Antibody substitutions against a Sphingomonas DUF6894 family protein

The antibody covers a surface of the Sphingomonas DUF6894 family protein where a helix lies beside short stretches of strand and loop. Aromatic and aliphatic side chains mingle there with charges of both signs. All structures and outcomes below come from computation, and none from experiment.

Target sequence: MSRYYFHREGAGDTSDPAGAELPDDGAVREWAKREALILGIEQIRQQGRLVLGSRVTVTDEDGAEVARVCVGDAIEVHE

Starting antibody Fv: VH: QVQLLESGGGLVQPGGSLRLSCAASGFTSDFFTSSWVRQAPGKGLEWVSGIDEVLDTIYYADSVKGRFTISRDNSKNTLYLQMNSLRAEDTAVYYCARSSLSPFAPERKDYWGQGTLVTVSS VL: QSVLTQPPSASGTPGQRVTISCSGSSSNIGYYGVSWYQQLPGTAPKLLIYKNDQRPSGVPDRFSGSKSGTSASLAISGLQSEDEADYYCSATGQNFAEMVFGGGTKLTVL

The two are predicted to dock like this:
Amino acid sequence: MSRYYFHREGAGDTSDPAGAELPDDGAVREWAKREALILGIEQIRQQGRLVLGSRVTVTDEDGAEVARVCVGDAIEVHE
Amino acid sequence: QVQLLESGGGLVQPGGSLRLSCAASGFTSDFFTSSWVRQAPGKGLEWVSGIDEVLDTIYYADSVKGRFTISRDNSKNTLYLQMNSLRAEDTAVYYCARSSLSPFAPERKDYWGQGTLVTVSS
Amino acid sequence: QSVLTQPPSASGTPGQRVTISCSGSSSNIGYYGVSWYQQLPGTAPKLLIYKNDQRPSGVPDRFSGSKSGTSASLAISGLQSEDEADYYCSATGQNFAEMVFGGGTKLTVL
């Protein structure tokens, strides 16, 4: 279990001061993707559009970036 | 204003079935998590089942796995709990509880219904 | 399901400060922090505190929360008779949809 901080960047930055304790890198990537999906949902509801380059950046307790998920990479578009 | 209203409770024999509904008014598609929480008479709160609305994944407490099924109908903005093979220990007030924001967002909206009583008695 | 441990009861007199403890583990209290719910007799639970120390709009600032390691605390200052209720700590499990509750603390205002 280590503590990770989930920041929103690229379209109105928001820091995560509390963070979450997660068991491994798989959980970190899963939670980052979920947060990026939520960020995209909020953009659609508030502005009627997506900012695909906006992202969730995850840092560890030392401030090192350990994951990054753009909104554009979190969504799947199917025909 | 978002309001949640449970229905479908009542008296049922052991082994019987009930379907609970939780209708939401004031919003459509704003929920990120949805849960059923129960409280036996004179006892504490116990989580029963929940949906992660973003990932569309469903979870159950061990005490209800295989007997209860959570579902939703987004066109009616309604959450359901199908309860089968009911037992006396399932007697409780059942609340729906829904959250409209990420745990990482600066603002959390937490909604609870008034509860519906389920009594399982021989 | 994880266990959160609360004292079964607490008491105070009007105007005093009362604290209610909640003990858990790094795997439950540590995820998204601790939430606190107030349940008045015959009513649904009401969110008082989330993310350890955040108050939703409409919750008086005499309610406060804190966390240290795997322990959390709800403090009620300026105790009032209408604060007589059951109080539950709660944590998110390893998935976002799971709620883990403490056993509840019955607060009596003397």

Numbering is sequential along each chain. Antibody residues are marked heavy or light, and unmarked residues belong to the target. At the start, the heavy chain meets F6 and the helix from R34 to R45, while the light chain gathers around W31 and the stretch from E21 to P23. Each design is made from the best design so far, initially the starting antibody, and ranked against it. Substitutions carry forward only where stated.

1. The first design is heavy S29P/F32S/S102N. In CDR-H1, the backbone of heavy S29 hydrogen-bonds to R45 and heavy F32 rests on I38, while in CDR-H3 heavy S102 hydrogen-bonds to E35. The design ranks worse. It cannot be placed reliably on the target, so its contacts are unknown, though disturbing several holds on the helix at once is a plausible cause.

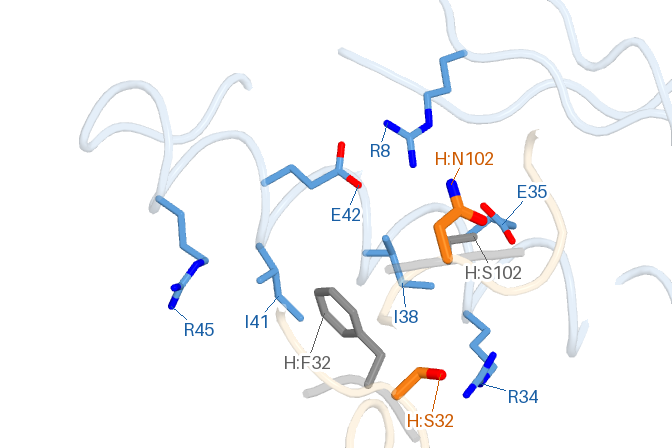
Heavy S102N/F32S is shown near E35, I38 and R45, with old side chains gray, new ones orange and target residues blue. The close-ups each come from a single predicted structure, whose polar contacts are dashed; the discussion ignores those that don't recur across predictions.

2. Heavy L55Y/light S27T changes a CDR-H2 leucine that grazes E30, R34 and L37, and a CDR-L1 serine with no lasting contact. The ranking is essentially unchanged. The tyrosine lies against R34 and L37 and hydrogen-bonds to the R34 backbone, and light F96 gains E30, while the threonine stays unengaged. There appears to be room for a ring at heavy 55, but no clear reward.

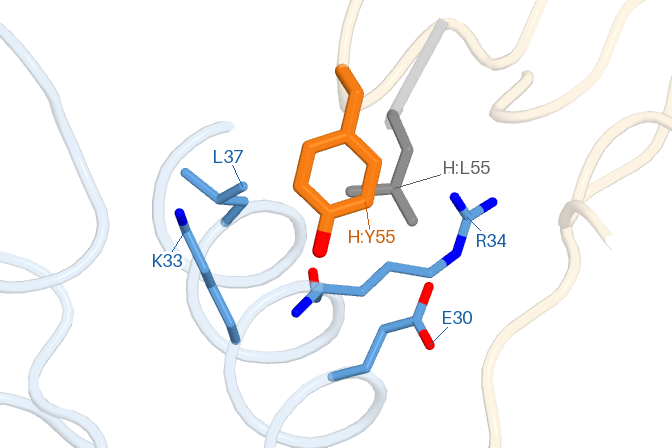
Heavy L55Y is shown with E30, K33, R34 and L37.

3. Heavy F32M/S102A/light Y31H replaces the ring on I38, the hydroxyl bonded to E35, and a CDR-L1 tyrosine lying among M1, L22, P23 and W31. This combination ranks worse, and its position on the target is uncertain. Lost aromatic surface and a lost hydrogen bond may both contribute.

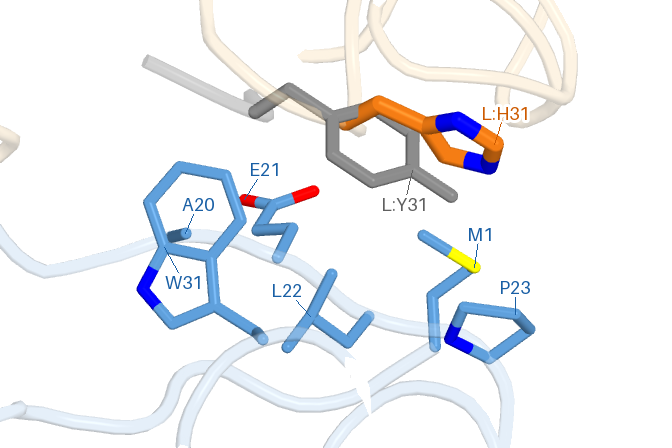
Light Y31H is shown with M1, L22, P23 and W31.

4. In heavy D52E/light G30R/K51L, the original CDR-H2 aspartate forms a salt bridge with R34, the CDR-L1 glycine bonds backbone to backbone with E21, and the CDR-L2 lysine brushes A18. The result ranks worse. No dependable arrangement of the complex emerges, so contacts cannot show which substitution is responsible.

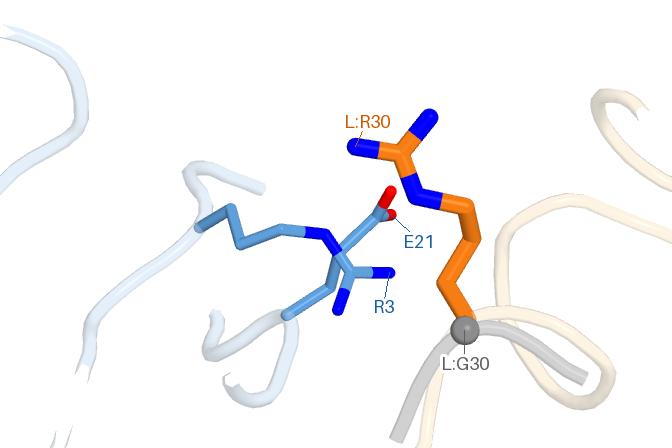
Light G30R, laid onto the earlier design's pose, is shown with R3 and E21.

5. Heavy F31V/P103L alters a residue in CDR-H1 and another in CDR-H3, neither in regular contact with the target. It ranks better and becomes the best design so far, so both substitutions carry forward. The valine remains unengaged, but the leucine settles against F6, W31 and E35, and its backbone hydrogen-bonds to E35. Neighboring heavy F104 also reaches S15. Leucine offers both a nonpolar side chain for the target's rings and the backbone NH that proline lacks. That may explain the gain, although the valine's share cannot be separated.

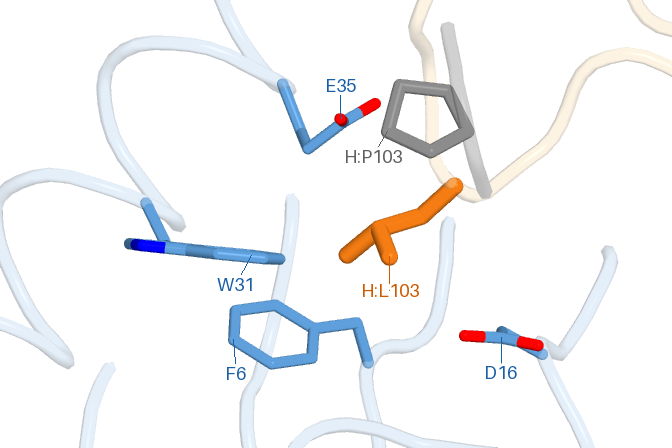
Heavy P103L is shown with F6, D16, W31 and E35.

6. Heavy F32Q/L101G exchanges the phenylalanine on I38 and a CDR-H3 leucine whose backbone hydrogen-bonds to R34. The design ranks far worse, with no trustworthy placement. Polar glutamine may be a poor partner for I38, and glycine may loosen the loop.

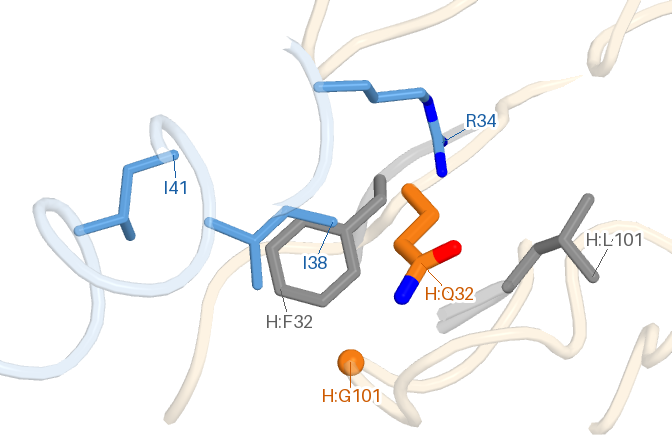
Heavy F32Q/L101G, laid onto the earlier design's pose, is shown with R34, I38 and I41.

7. Heavy S29R/light F96Y changes a serine now resting against R45 and a CDR-L3 phenylalanine lying on W31 and R34. It ranks worse. The arginine touches R45 and Q46 and bonds to R45 through its backbone, while the tyrosine keeps the old ring's partners. These contacts do not explain the decline.

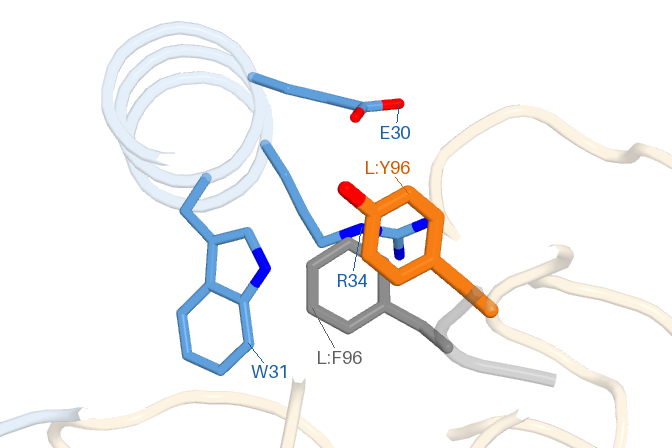
Light F96Y is shown with E30, W31 and R34.

8. Heavy D52Y/F104I/light F96L replaces the aspartate paired with R34, a CDR-H3 ring spanning F6, H7, R8, S15, D16 and E35, and the ring on W31 and R34. The combination ranks worse. Tyrosine touches R34 without a salt bridge, isoleucine trades H7, S15 and D16 for T14 and V56, and leucine retains W31 and R34. Heavy F32 also leaves I38, and heavy V54 and heavy L101 lose their holds on R34. A looser grip on the helix is a likely cost.

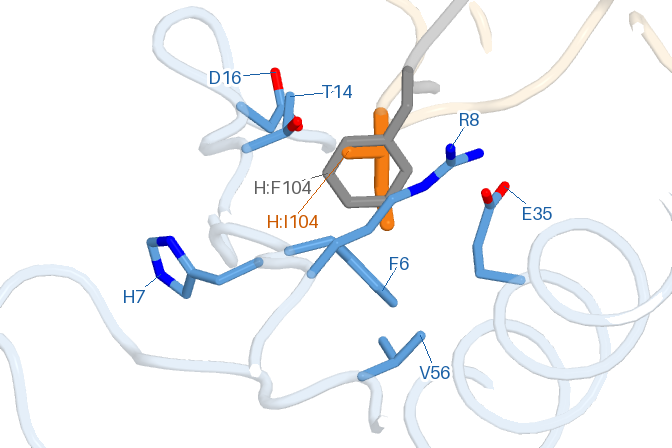
Heavy F104I is shown with F6, R8, T14, E35 and V56.

9. Heavy L103H/light G30H/Y31I alters the leucine on F6, W31 and E35, the glycine bonded to E21, and the tyrosine now on M1 and P23. It ranks about level with the best design so far. Heavy H103 keeps the backbone bond to E35 and hydrogen-bonds to D16, light I31 meets W31, and light Y32 gains hydrogen bonds to R34 and E35. However, light H30 only skims the surface, and a salt bridge from light K51 to D16 disappears. Gains and losses seem to cancel.

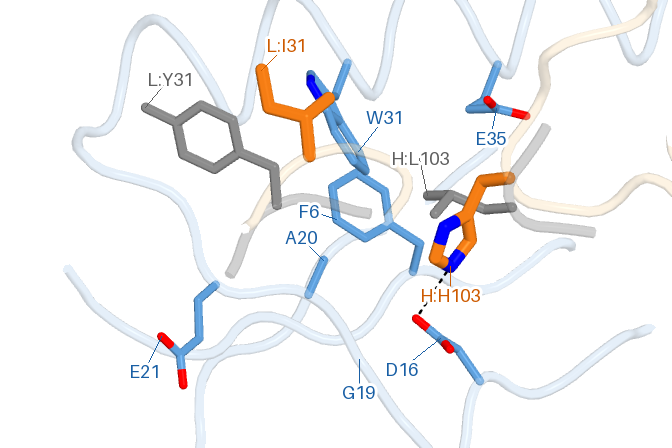
Heavy L103H/light Y31I is shown with F6, D16, E21, W31 and E35.

10. Heavy T33Q/F104E/light G30H changes a CDR-H1 threonine at the edge of R34, the ring between F6, D16 and E35, and the glycine bonded to E21. This design ranks far worse, and its contacts cannot be assigned with confidence. One possible reason is that D16 and E35 repel the new glutamate.

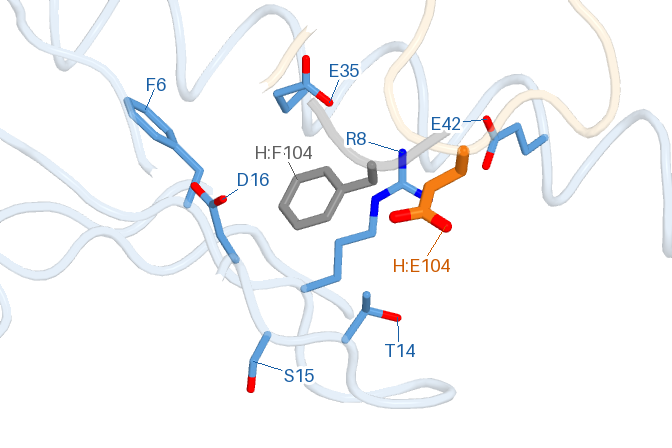
Heavy F104E is shown with F6, R8, D16 and E35.

11. In heavy T33V/light N28Y/Q94E, the original threonine grazes R34, while the CDR-L1 asparagine and CDR-L3 glutamine have no consistent partners. The design ranks better, and all three substitutions pass into the best design so far. Light E94 rests on A27 and makes a backbone hydrogen bond to W31. The valine still only grazes R34, and light Y28 stays unengaged. Nearby, light Y31 gains L22 as light Y32 leaves W31. A closer fit at the start of the helix may help, but no substitution is tested alone.

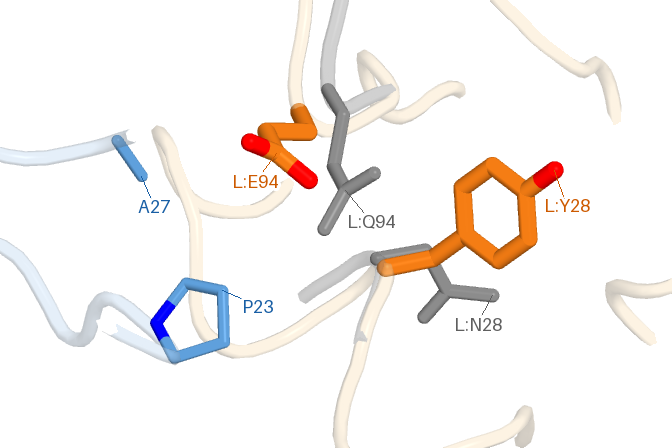
Light Q94E/N28Y is shown with P23 and A27.

12. Heavy F104Q/light K51S replaces the ring that now covers F6 to R8, T14 to D16 and E35, along with the lysine paired with D16. It ranks far worse. Glutamine holds only R8 and a hydrogen bond to the F6 backbone, serine finds no partner, and several heavy-chain contacts with R34 and I38 vanish. Both substitutions withdraw from the loop around D16, which probably contributes.

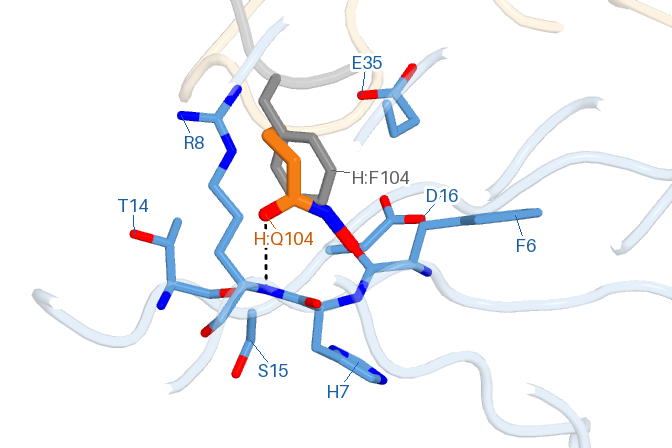
Heavy F104Q is shown with F6, H7, R8 and D16.

13. Heavy L55G/L103P/light G30W changes the leucine now lying on E30 and R34, the leucine on F6, W31 and E35, and the glycine bonded to E21. The result ranks far worse. Heavy G55 loses contact, heavy P103 merely brushes E35, and light W30 skims M1 and E21. The backbone bonds to E35 and E21 are gone, and heavy F104 loses H7, T14 and S15. Restoring proline plausibly undoes the fit seen in design 5, alongside the other losses.

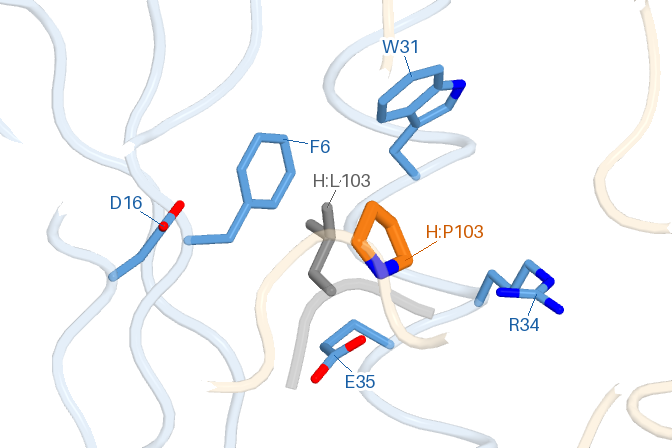
Heavy L103P is shown with F6, W31 and E35.

14. Heavy L55F/S102L alters the leucine on E30 and R34 and a serine now in only faint contact with R34, E35 and I38. This pair ranks far worse. Phenylalanine lies on R34 and L37 and the new leucine on I38, but heavy F104 loses H7 and light G30 loses its bond to E21. Since design 2 tolerates a ring at heavy 55, suspicion falls more on heavy 102, which may need a small polar residue.

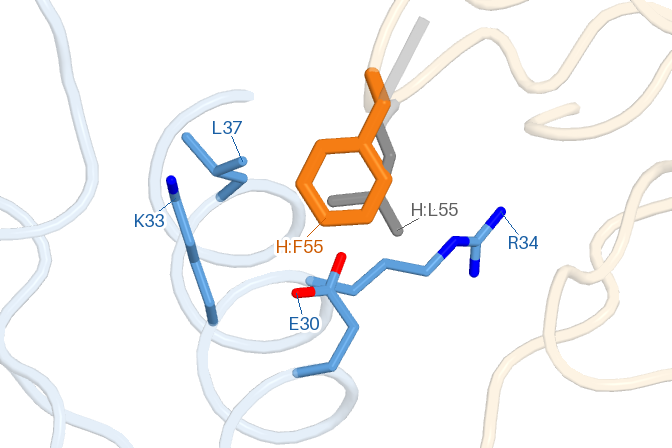
Heavy L55F is shown with E30, K33, R34 and L37.

15. Heavy L55F/F104L repeats the substitution beside E30 and R34 and replaces the ring spanning F6, the D16 loop and E35. It ranks worse. Heavy F55 again meets R34 and L37, while heavy L104 keeps most of the old partners, exchanging T14 for V56. Heavy F32 leaves I38, although heavy V31 gains I41. Leucine may be an incomplete stand-in for a flat ring, but the contacts do not settle the cause.

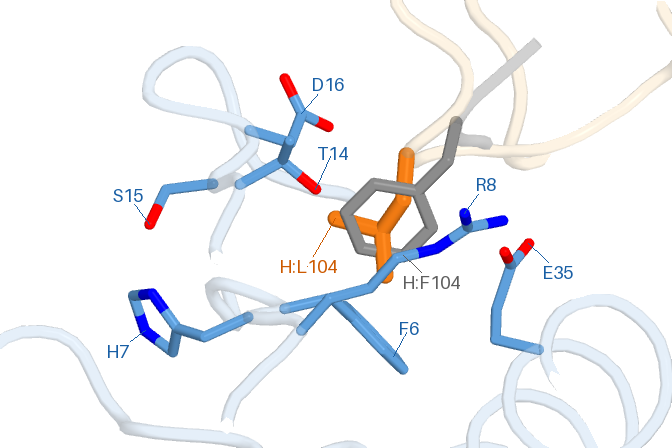
Heavy F104L is shown with F6, R8, T14, D16 and E35.

16. Heavy L55R/S102Q/light F96G changes the leucine on E30 and R34, the serine near E35 and I38, and the ring on W31 and R34. The design ranks far worse. Arginine makes only glancing contact, glutamine leans on I38 as heavy F32 leaves it, and glycine has no partner. Stripping nonpolar cover from W31 and R34 is probably part of the penalty.

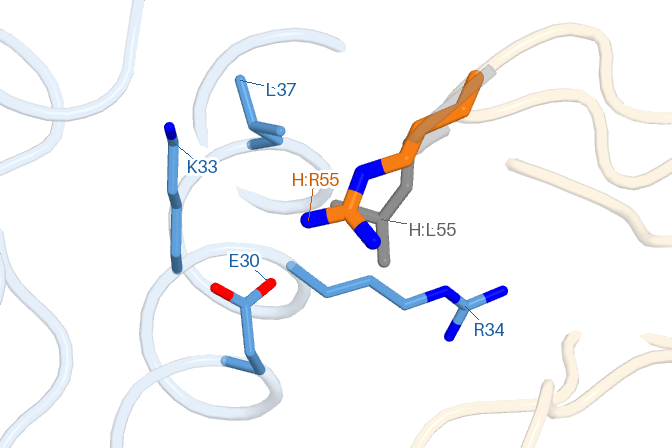
Heavy L55R is shown with E30, K33, R34 and L37.

17. Heavy S102D/F104T replaces the serine bordering R34, E35 and I38 and the ring that reaches from F6 to the D16 loop. It ranks far worse. Aspartate touches I38 but sits close to E35 and E42, which probably repel it. Threonine keeps F6 and hydrogen-bonds to R8 and E35, yet gives up the loop. The new polar bonds evidently do not offset these costs.

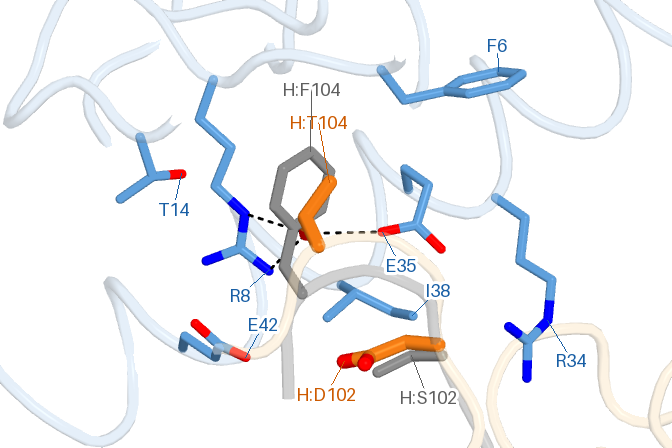
Heavy F104T/S102D is shown with F6, R8, E35, I38 and E42.

18. Light Y31R/K51Y/N95S changes the tyrosine on M1, L22 and W31, the lysine paired with D16, and an unengaged CDR-L3 asparagine. This combination ranks far worse. Arginine keeps W31 and takes over the backbone bond to E21 from light G30, but leaves M1 and L22. Neither other new residue holds the target. The lost salt bridge and reduced nonpolar contact are likely contributors.

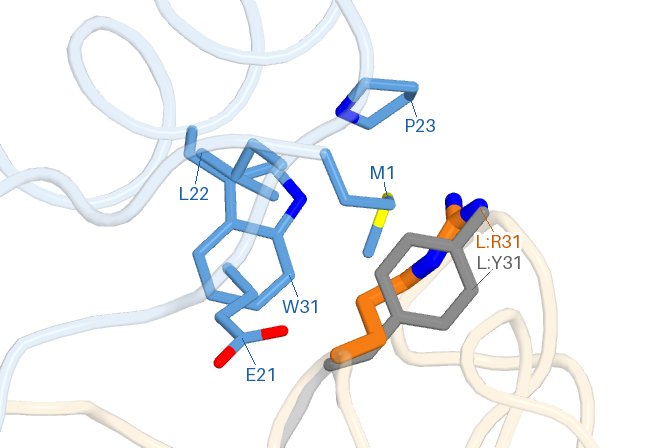
Light Y31R is shown with M1, E21, L22 and W31.

The best design overall is design 11, which carries heavy F31V/T33V/P103L/light N28Y/Q94E. It ranks far better than the starting antibody, and its interface is predicted with moderate confidence.

Final antibody Fv: VH: QVQLLESGGGLVQPGGSLRLSCAASGFTSDVFVSSWVRQAPGKGLEWVSGIDEVLDTIYYADSVKGRFTISRDNSKNTLYLQMNSLRAEDTAVYYCARSSLSLFAPERKDYWGQGTLVTVSS VL: QSVLTQPPSASGTPGQRVTISCSGSSSYIGYYGVSWYQQLPGTAPKLLIYKNDQRPSGVPDRFSGSKSGTSASLAISGLQSEDEADYYCSATGENFAEMVFGGGTKLTVL

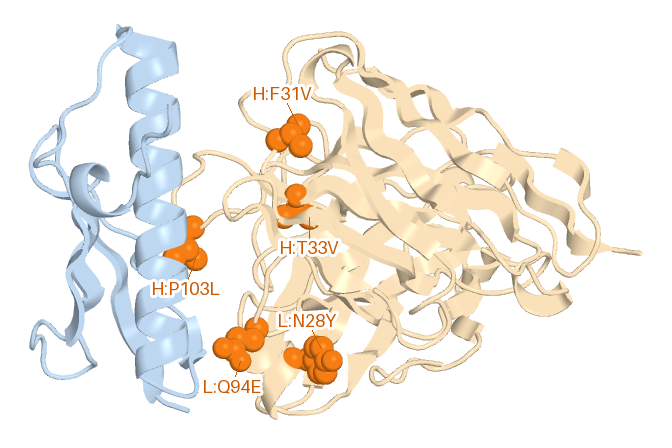
The whole final complex is shown with the target pale blue, the antibody pale orange and the side chains that differ from the start as orange spheres.

The predictions favor a binder that covers the helix around W31, R34, E35 and I38 and reaches across to F6 and the D16 loop. In CDR-H3 they favor phenylalanine at heavy 104, a small polar serine at heavy 102, and a residue at heavy 103 whose backbone can bond to E35. Leucine serves there, and histidine is tolerated in one combination. Along the helix, the preferred design places aromatic rings at heavy 32 and light 96, nonpolar side chains at heavy 54 and 55, and glutamate at light 94 beside A27. Light Y31 covers M1, L22 and W31, and salt bridges join heavy D52 to R34 and light K51 to D16.

The predictions disfavor proline at heavy 103, acidic residues at heavy 102 or 104, smaller or polar replacements for heavy F104, and glycine in place of large interface residues. Because every design combines substitutions, these preferences are inferences. Together they suggest that a new contact is worth having mainly when the surrounding ones survive.